A binder to this site on Aec77, a protein from Gammaproteobacteria, has to satisfy a chemically mixed surface. Aromatic, small, polar and charged side chains lie close together on helices, strands and loops, so covering one kind means accommodating its neighbours. The structures and outcomes described here were all predicted, with no measurements behind them.

The target sequence was: MKVTRTDLHRCYSPISFTVIRTTTLTGIRCSTAHITETDNAWLYSLSHQTSDFGESEWIHFTGSGYLLRTDAWSYPVLRLKRLGLSKMFRRLVVTLIRRYGVSLIHLDASAECLPGLPTFNW

The starting binder, a nanobody numbered sequentially along its chain, was: EVQLVESGGGLVQPGRSLTLSCAASGFTLSDYPMGWYRQAPGKQRELVAAIGPEGAGYADSVKGRFTISRDNAKNSIYLQMNSLRPEDTALYYCAALEARRFRIYWGQGTQVTVSS

In the starting model, CDR1 and CDR2 met the target around E37, T38 and W42, while CDR3 reached target A41, Y44, F61, Y66 and W122. The framework added contacts with target W42, S45, Q49, T50 and R82. Each step altered the working design, meaning the best variant so far, and was judged against it.

The first step was F102M in CDR3, where the phenylalanine lay against target Y44, F61, S64, G65 and Y66 and hydrogen-bonded to Y44 through its backbone. Computed binding went down sharply. The variant could not be placed reliably, which suggested that a flexible thioether was a poor stand-in for a flat ring among these aromatics.

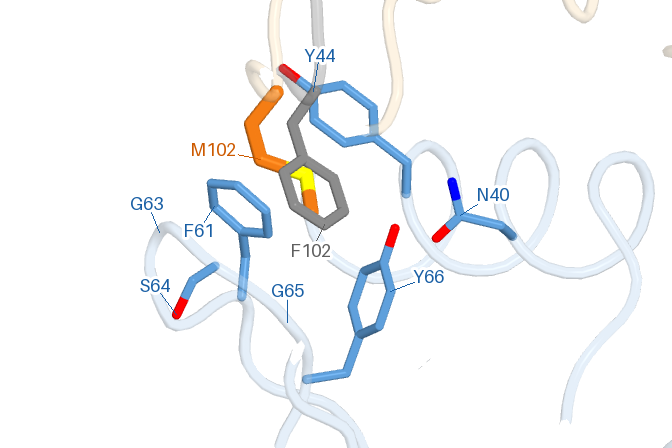
F102M near target Y44, F61 and Y66, with the old side chain gray, the new one orange and target residues blue. Only one of the repeated predictions is pictured each time, with dashes for its possible hydrogen bonds; some don't hold up in repeat predictions, and the text doesn't count them.

Next came G55Q and Y58F together in CDR2. The glycine backbone hydrogen-bonded to target T38, and the tyrosine grazed target W42 and G84. The pair was predicted to be deleterious. No dependable pose emerged, and the cost of adding a side chain could not be separated from that of removing a hydroxyl.

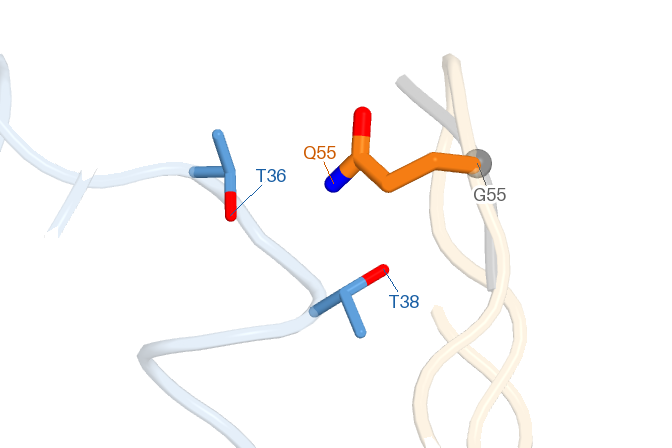
G55Q beside target T36 and T38, with the variant laid onto the earlier design's pose.

Y58G then removed that tyrosine's side chain, with its light touch on target W42 and G84. Computed binding went down, and the pose was again uncertain. Such marginal contacts explained little, though a glycine may have loosened CDR2.

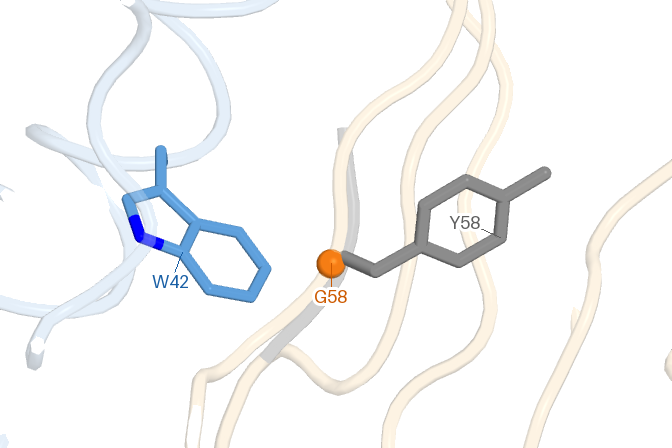
Y58G next to target W42.

In CDR3, L97F replaced a leucine that rested on target A41. Computed binding went up markedly, and the variant became the working design. The ring still sat on A41, while binder P33 gained contact with target T38 and the backbone of binder A99 hydrogen-bonded to target N40. An alanine leaves room above it, and the larger ring probably filled that space and settled the neighbouring loops.

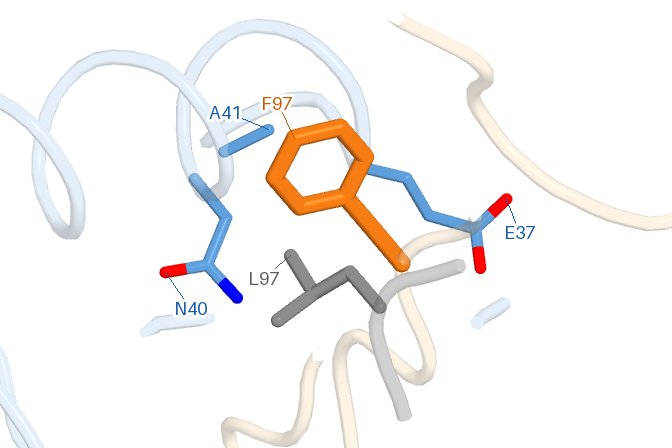
L97F among target E37, N40 and A41.

The following step combined G57N in CDR2 with F102R. The glycine only brushed target W42, whereas the phenylalanine nestled among target N40, Y44, F61, S64 and Y66. The combination was predicted to be strongly deleterious. N57 reached target W42, S86 and the G84 backbone, but R102 left the aromatics, touching target S64 and hydrogen-bonding to the G63 backbone. CDR3 also lost hydrogen bonds to target N40 and W122. Losing the ring was the likelier cause, although neither substitution was isolated.

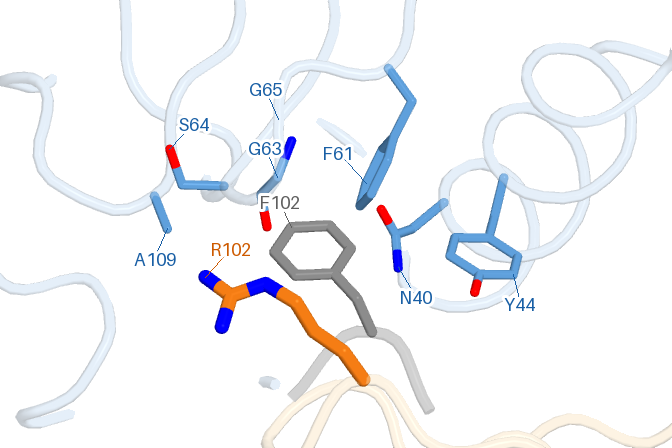
F102R with target Y44, F61, G63 and S64.

P33H changed a CDR1 proline that leaned on target E37 and T38. Computed binding fell steeply. With no trustworthy pose to inspect, one could only suspect that the imidazole was too bulky so close to the target helix.

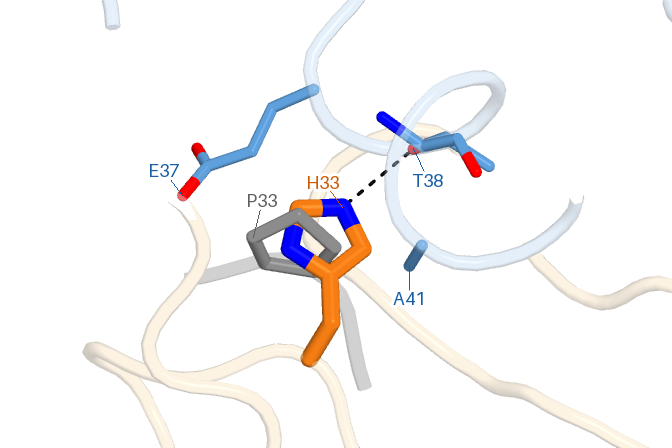
P33H facing target E37, T38 and A41.

F97Q exchanged the ring over target A41 for an amide, a substitution predicted to be highly deleterious. Glutamine still reached A41, but binder P33 parted from target T38, and framework D60 from target R82. A flexible polar chain apparently could not provide the same broad hydrophobic support.

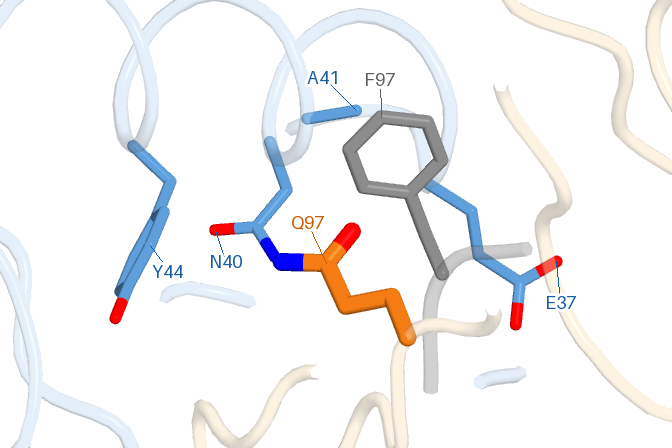
F97Q near target N40, A41 and Y44.

G52H added a side chain to a CDR2 glycine that skimmed target T38. Computed binding went far down, and the model offered no reliable placement. The ring may have lacked room between loop and target.

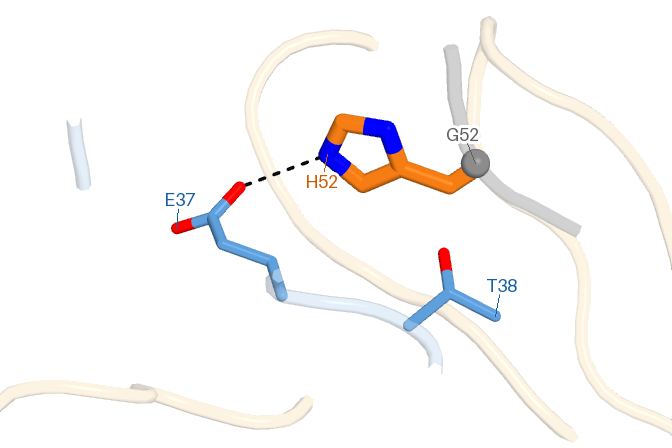
G52H beside target E37 and T38.

At the end of CDR3, I104R replaced an isoleucine lying against target Y44. This was predicted to be beneficial and was carried forward. Arginine kept the Y44 contact, and binder A59 lost touch with target W42, so the contacts did not explain the gain. Perhaps the position was partly exposed and suited a polar group better.

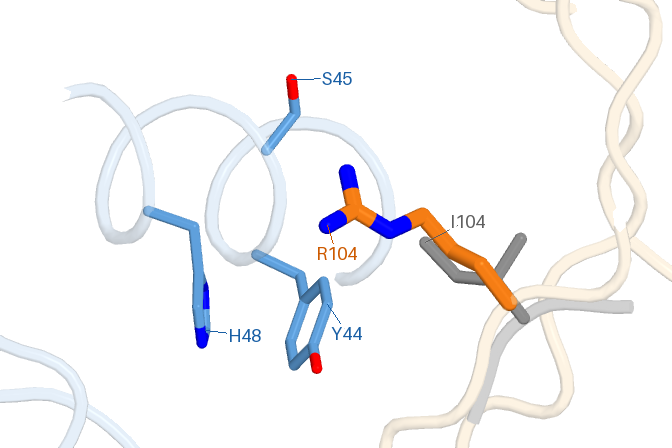
I104R alongside target Y44, S45 and H48.

G52A put a methyl group on the glycine that lightly touched target T38. Computed binding went down. Alanine hardly engaged target E37 or T38, while binder E54 gained hydrogen bonds to T38 but approached the like-charged E37. Binder P33, D60 and A99 each lost an interaction, suggesting that even a small addition here could shift the fit unfavorably.

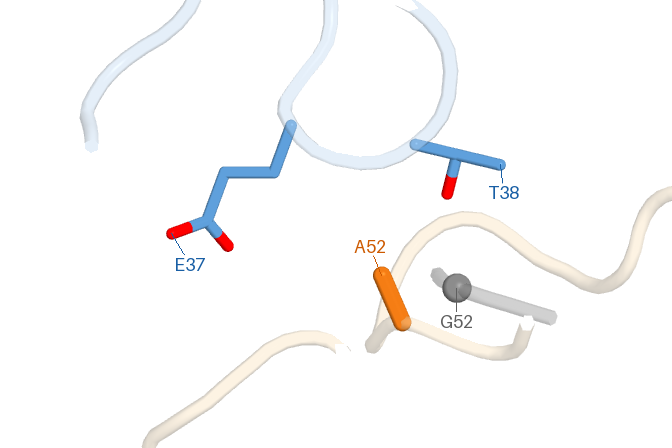
G52A with target E37 and T38.

R104N shortened the side chain resting on target Y44 and removed its charge. The substitution was predicted to be neutral, and the working design kept arginine. Asparagine scarcely reached Y44, which implied that polarity mattered more here than positive charge or close packing.

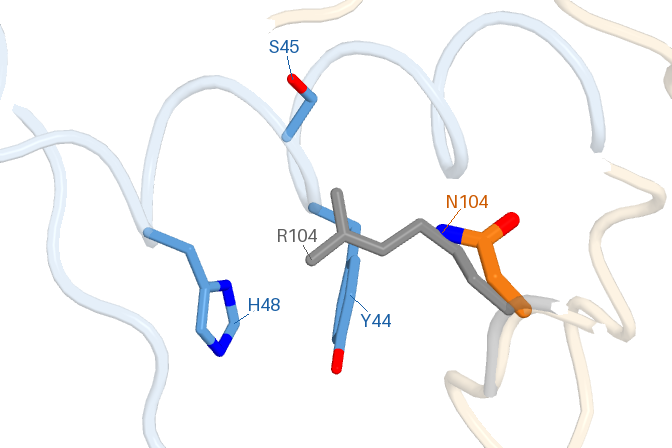
R104N near target Y44, S45 and H48.

F102I placed a branched aliphatic residue where the ring contacted target N40, Y44, F61, S64, G65 and Y66. Computed binding dropped a long way, leaving no credible pose. Taken with methionine and arginine, this suggested that the pocket favored aromatic shape and that hydrophobicity alone was insufficient.

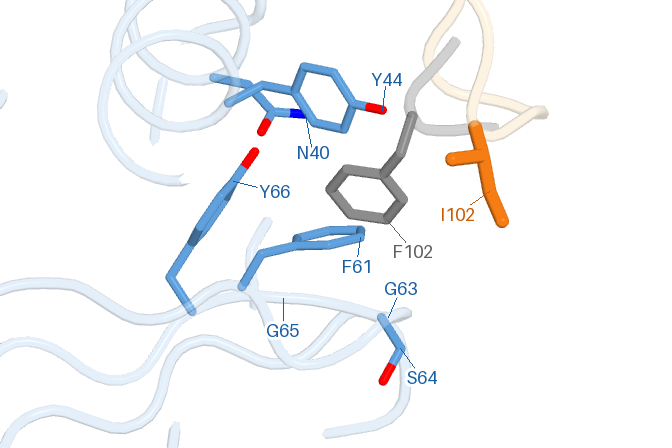
F102I among target Y44, F61 and Y66, with the variant superposed on the earlier design's pose.

P33V and P53S replaced two prolines at once, the first against target E37 and T38, the second, in CDR2, just within reach of T38. Computed binding went up, and both entered the working design. V33 kept the proline's contacts and added target A41, while S53 hydrogen-bonded to target E37 through both backbone and side chain, although binder D60 lost its backbone bond to target R82. Serine offers a carboxylate the amide hydrogen and hydroxyl that proline lacks. Either that or the wider valine contact could have supplied the gain.

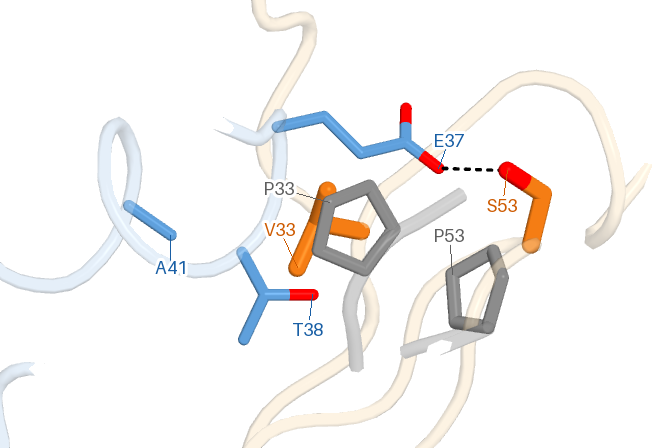
P33V and P53S against target E37, T38 and A41.

F97D introduced a carboxylate where the ring now spanned target N40, A41 and Y44. It was predicted to be severely deleterious. Aspartate made only glancing contact with A41, and although binder R104 found the A41 backbone, binder V33, Y37 and S53 all lost interactions. Lost packing and the cost of partly burying a charge probably both contributed.

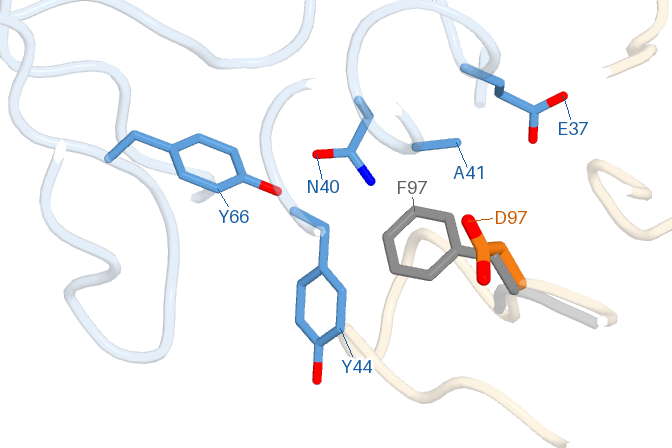
F97D surrounded by target E37, N40, A41 and Y44.

V33P and R104I restored two starting residues, replacing the valine on target E37, T38 and A41 and the arginine on target Y44. Computed binding went down heavily. Isoleucine held Y44, but proline missed A41, and binder S53 lost its hydrogen bonds to target E37. New framework bonds to target K81 and R82 did not compensate. Isoleucine had already looked less favorable, and valine may additionally have helped position the serine.

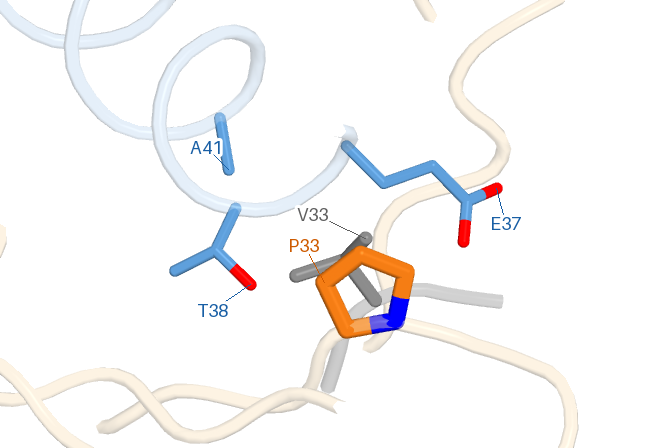
V33P near target E37, T38 and A41.

A59W enlarged a CDR2 alanine that was back in contact with target W42. Computed binding stayed about level, so alanine was retained. Tryptophan touched the same residue and found no other partner, its extra surface presumably going unused.

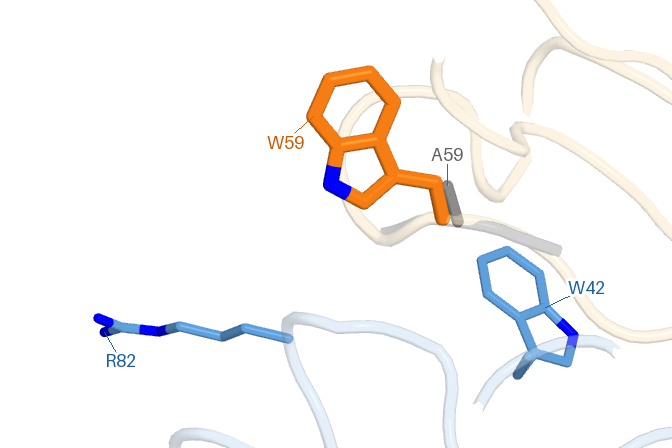
A59W with target W42 and R82.

G52D placed an acid at the glycine bordering target E37 and T38. The change was predicted to be neutral and was not adopted. Aspartate hydrogen-bonded to the backbone and side chain of T38, but it sat near the negative E37, which lost its bonds to binder S53. Gains and losses seemed to cancel, so a side chain could be tolerated here if it made compensating bonds.

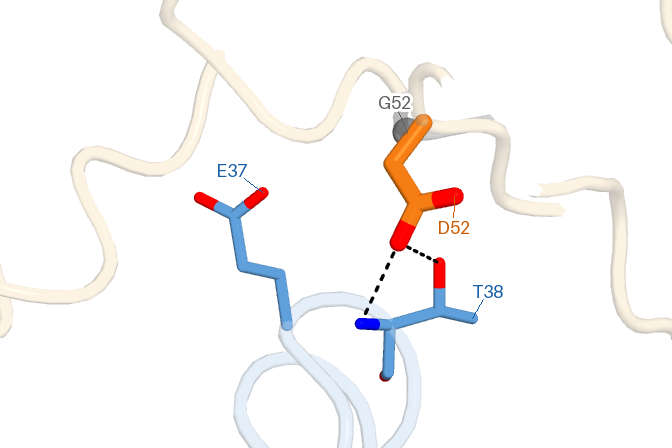
G52D next to target E37 and T38.

V33I was paired with R100L in CDR3. The valine touched target E37, T38 and A41, and the arginine lay along target W122. Together they were predicted to be deleterious. Leucine kept W122, but isoleucine lost T38, binder S53 lost its backbone bond to E37, and binder F102 drew away from target N40. The extra carbon may have crowded the helix, though removing the arginine could also have mattered.

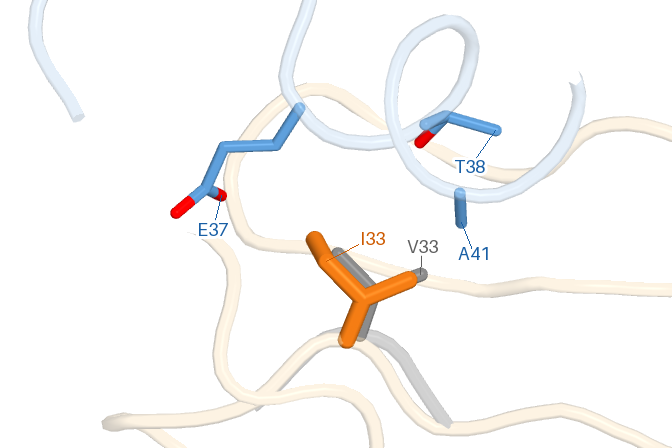
V33I facing target E37, T38 and A41.

E54G in CDR2 came with A99L in CDR3. The glutamate only grazed target E37, while the alanine contacted target E37 and W122 and hydrogen-bonded to target N40 through its backbone. Computed binding went down. Leucine touched E37 and N40 but gave up W122 and the hydrogen bond, and binder V33 and F97 lost contacts even as the framework gained some. The larger residue may have wedged the loops away, but the glycine's share was unresolved.

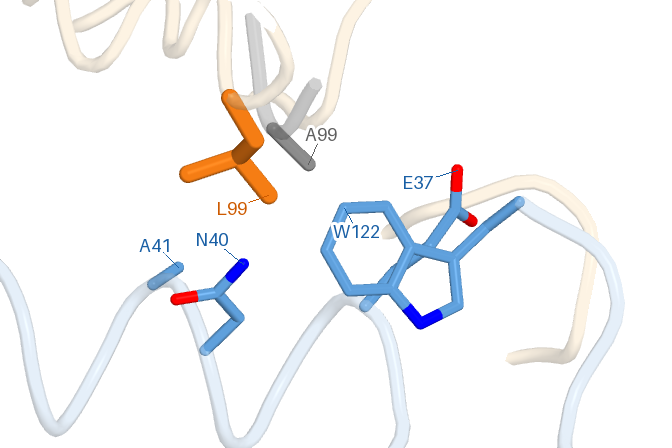
A99L among target E37, N40, A41 and W122.

The best design overall carried P33V, P53S, L97F and I104R. Its computed binding was far above that of the start, and its interface was modelled with confidence.

Its sequence was: EVQLVESGGGLVQPGRSLTLSCAASGFTLSDYVMGWYRQAPGKQRELVAAIGSEGAGYADSVKGRFTISRDNAKNSIYLQMNSLRPEDTALYYCAAFEARRFRRYWGQGTQVTVSS

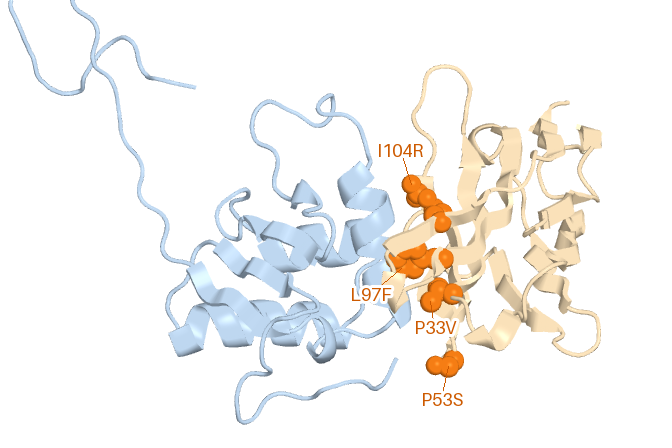
The final complex, with the target pale blue, the binder pale orange and side chains that differ from the start as orange spheres.

The predictions favored a binder anchored by two CDR3 aromatics, F102 in the pocket lined by target Y44, F61 and Y66, and F97 over target A41. Every aliphatic, polar or charged alternative tried at those positions belonged to a far poorer variant. Around target E37 and T38, they favored a compact hydrophobe at binder position 33 together with a hydrogen-bond donor at 53, as in the valine and serine pair. At binder 104, a polar residue was preferred to isoleucine, with no evident need for charge. Framework Y37, Q44, L47 and D60 completed the interface but were never varied.

Besides protecting both rings, the predictions argued against histidine at binder 33, alanine or histidine at 52, and glycine at 58. Aspartate at 52 and tryptophan at 59 were tolerated without benefit. Paired substitutions gave weaker grounds for keeping binder G55, A99 and R100, and for caution about adding bulk where the loops ran close to the target helix.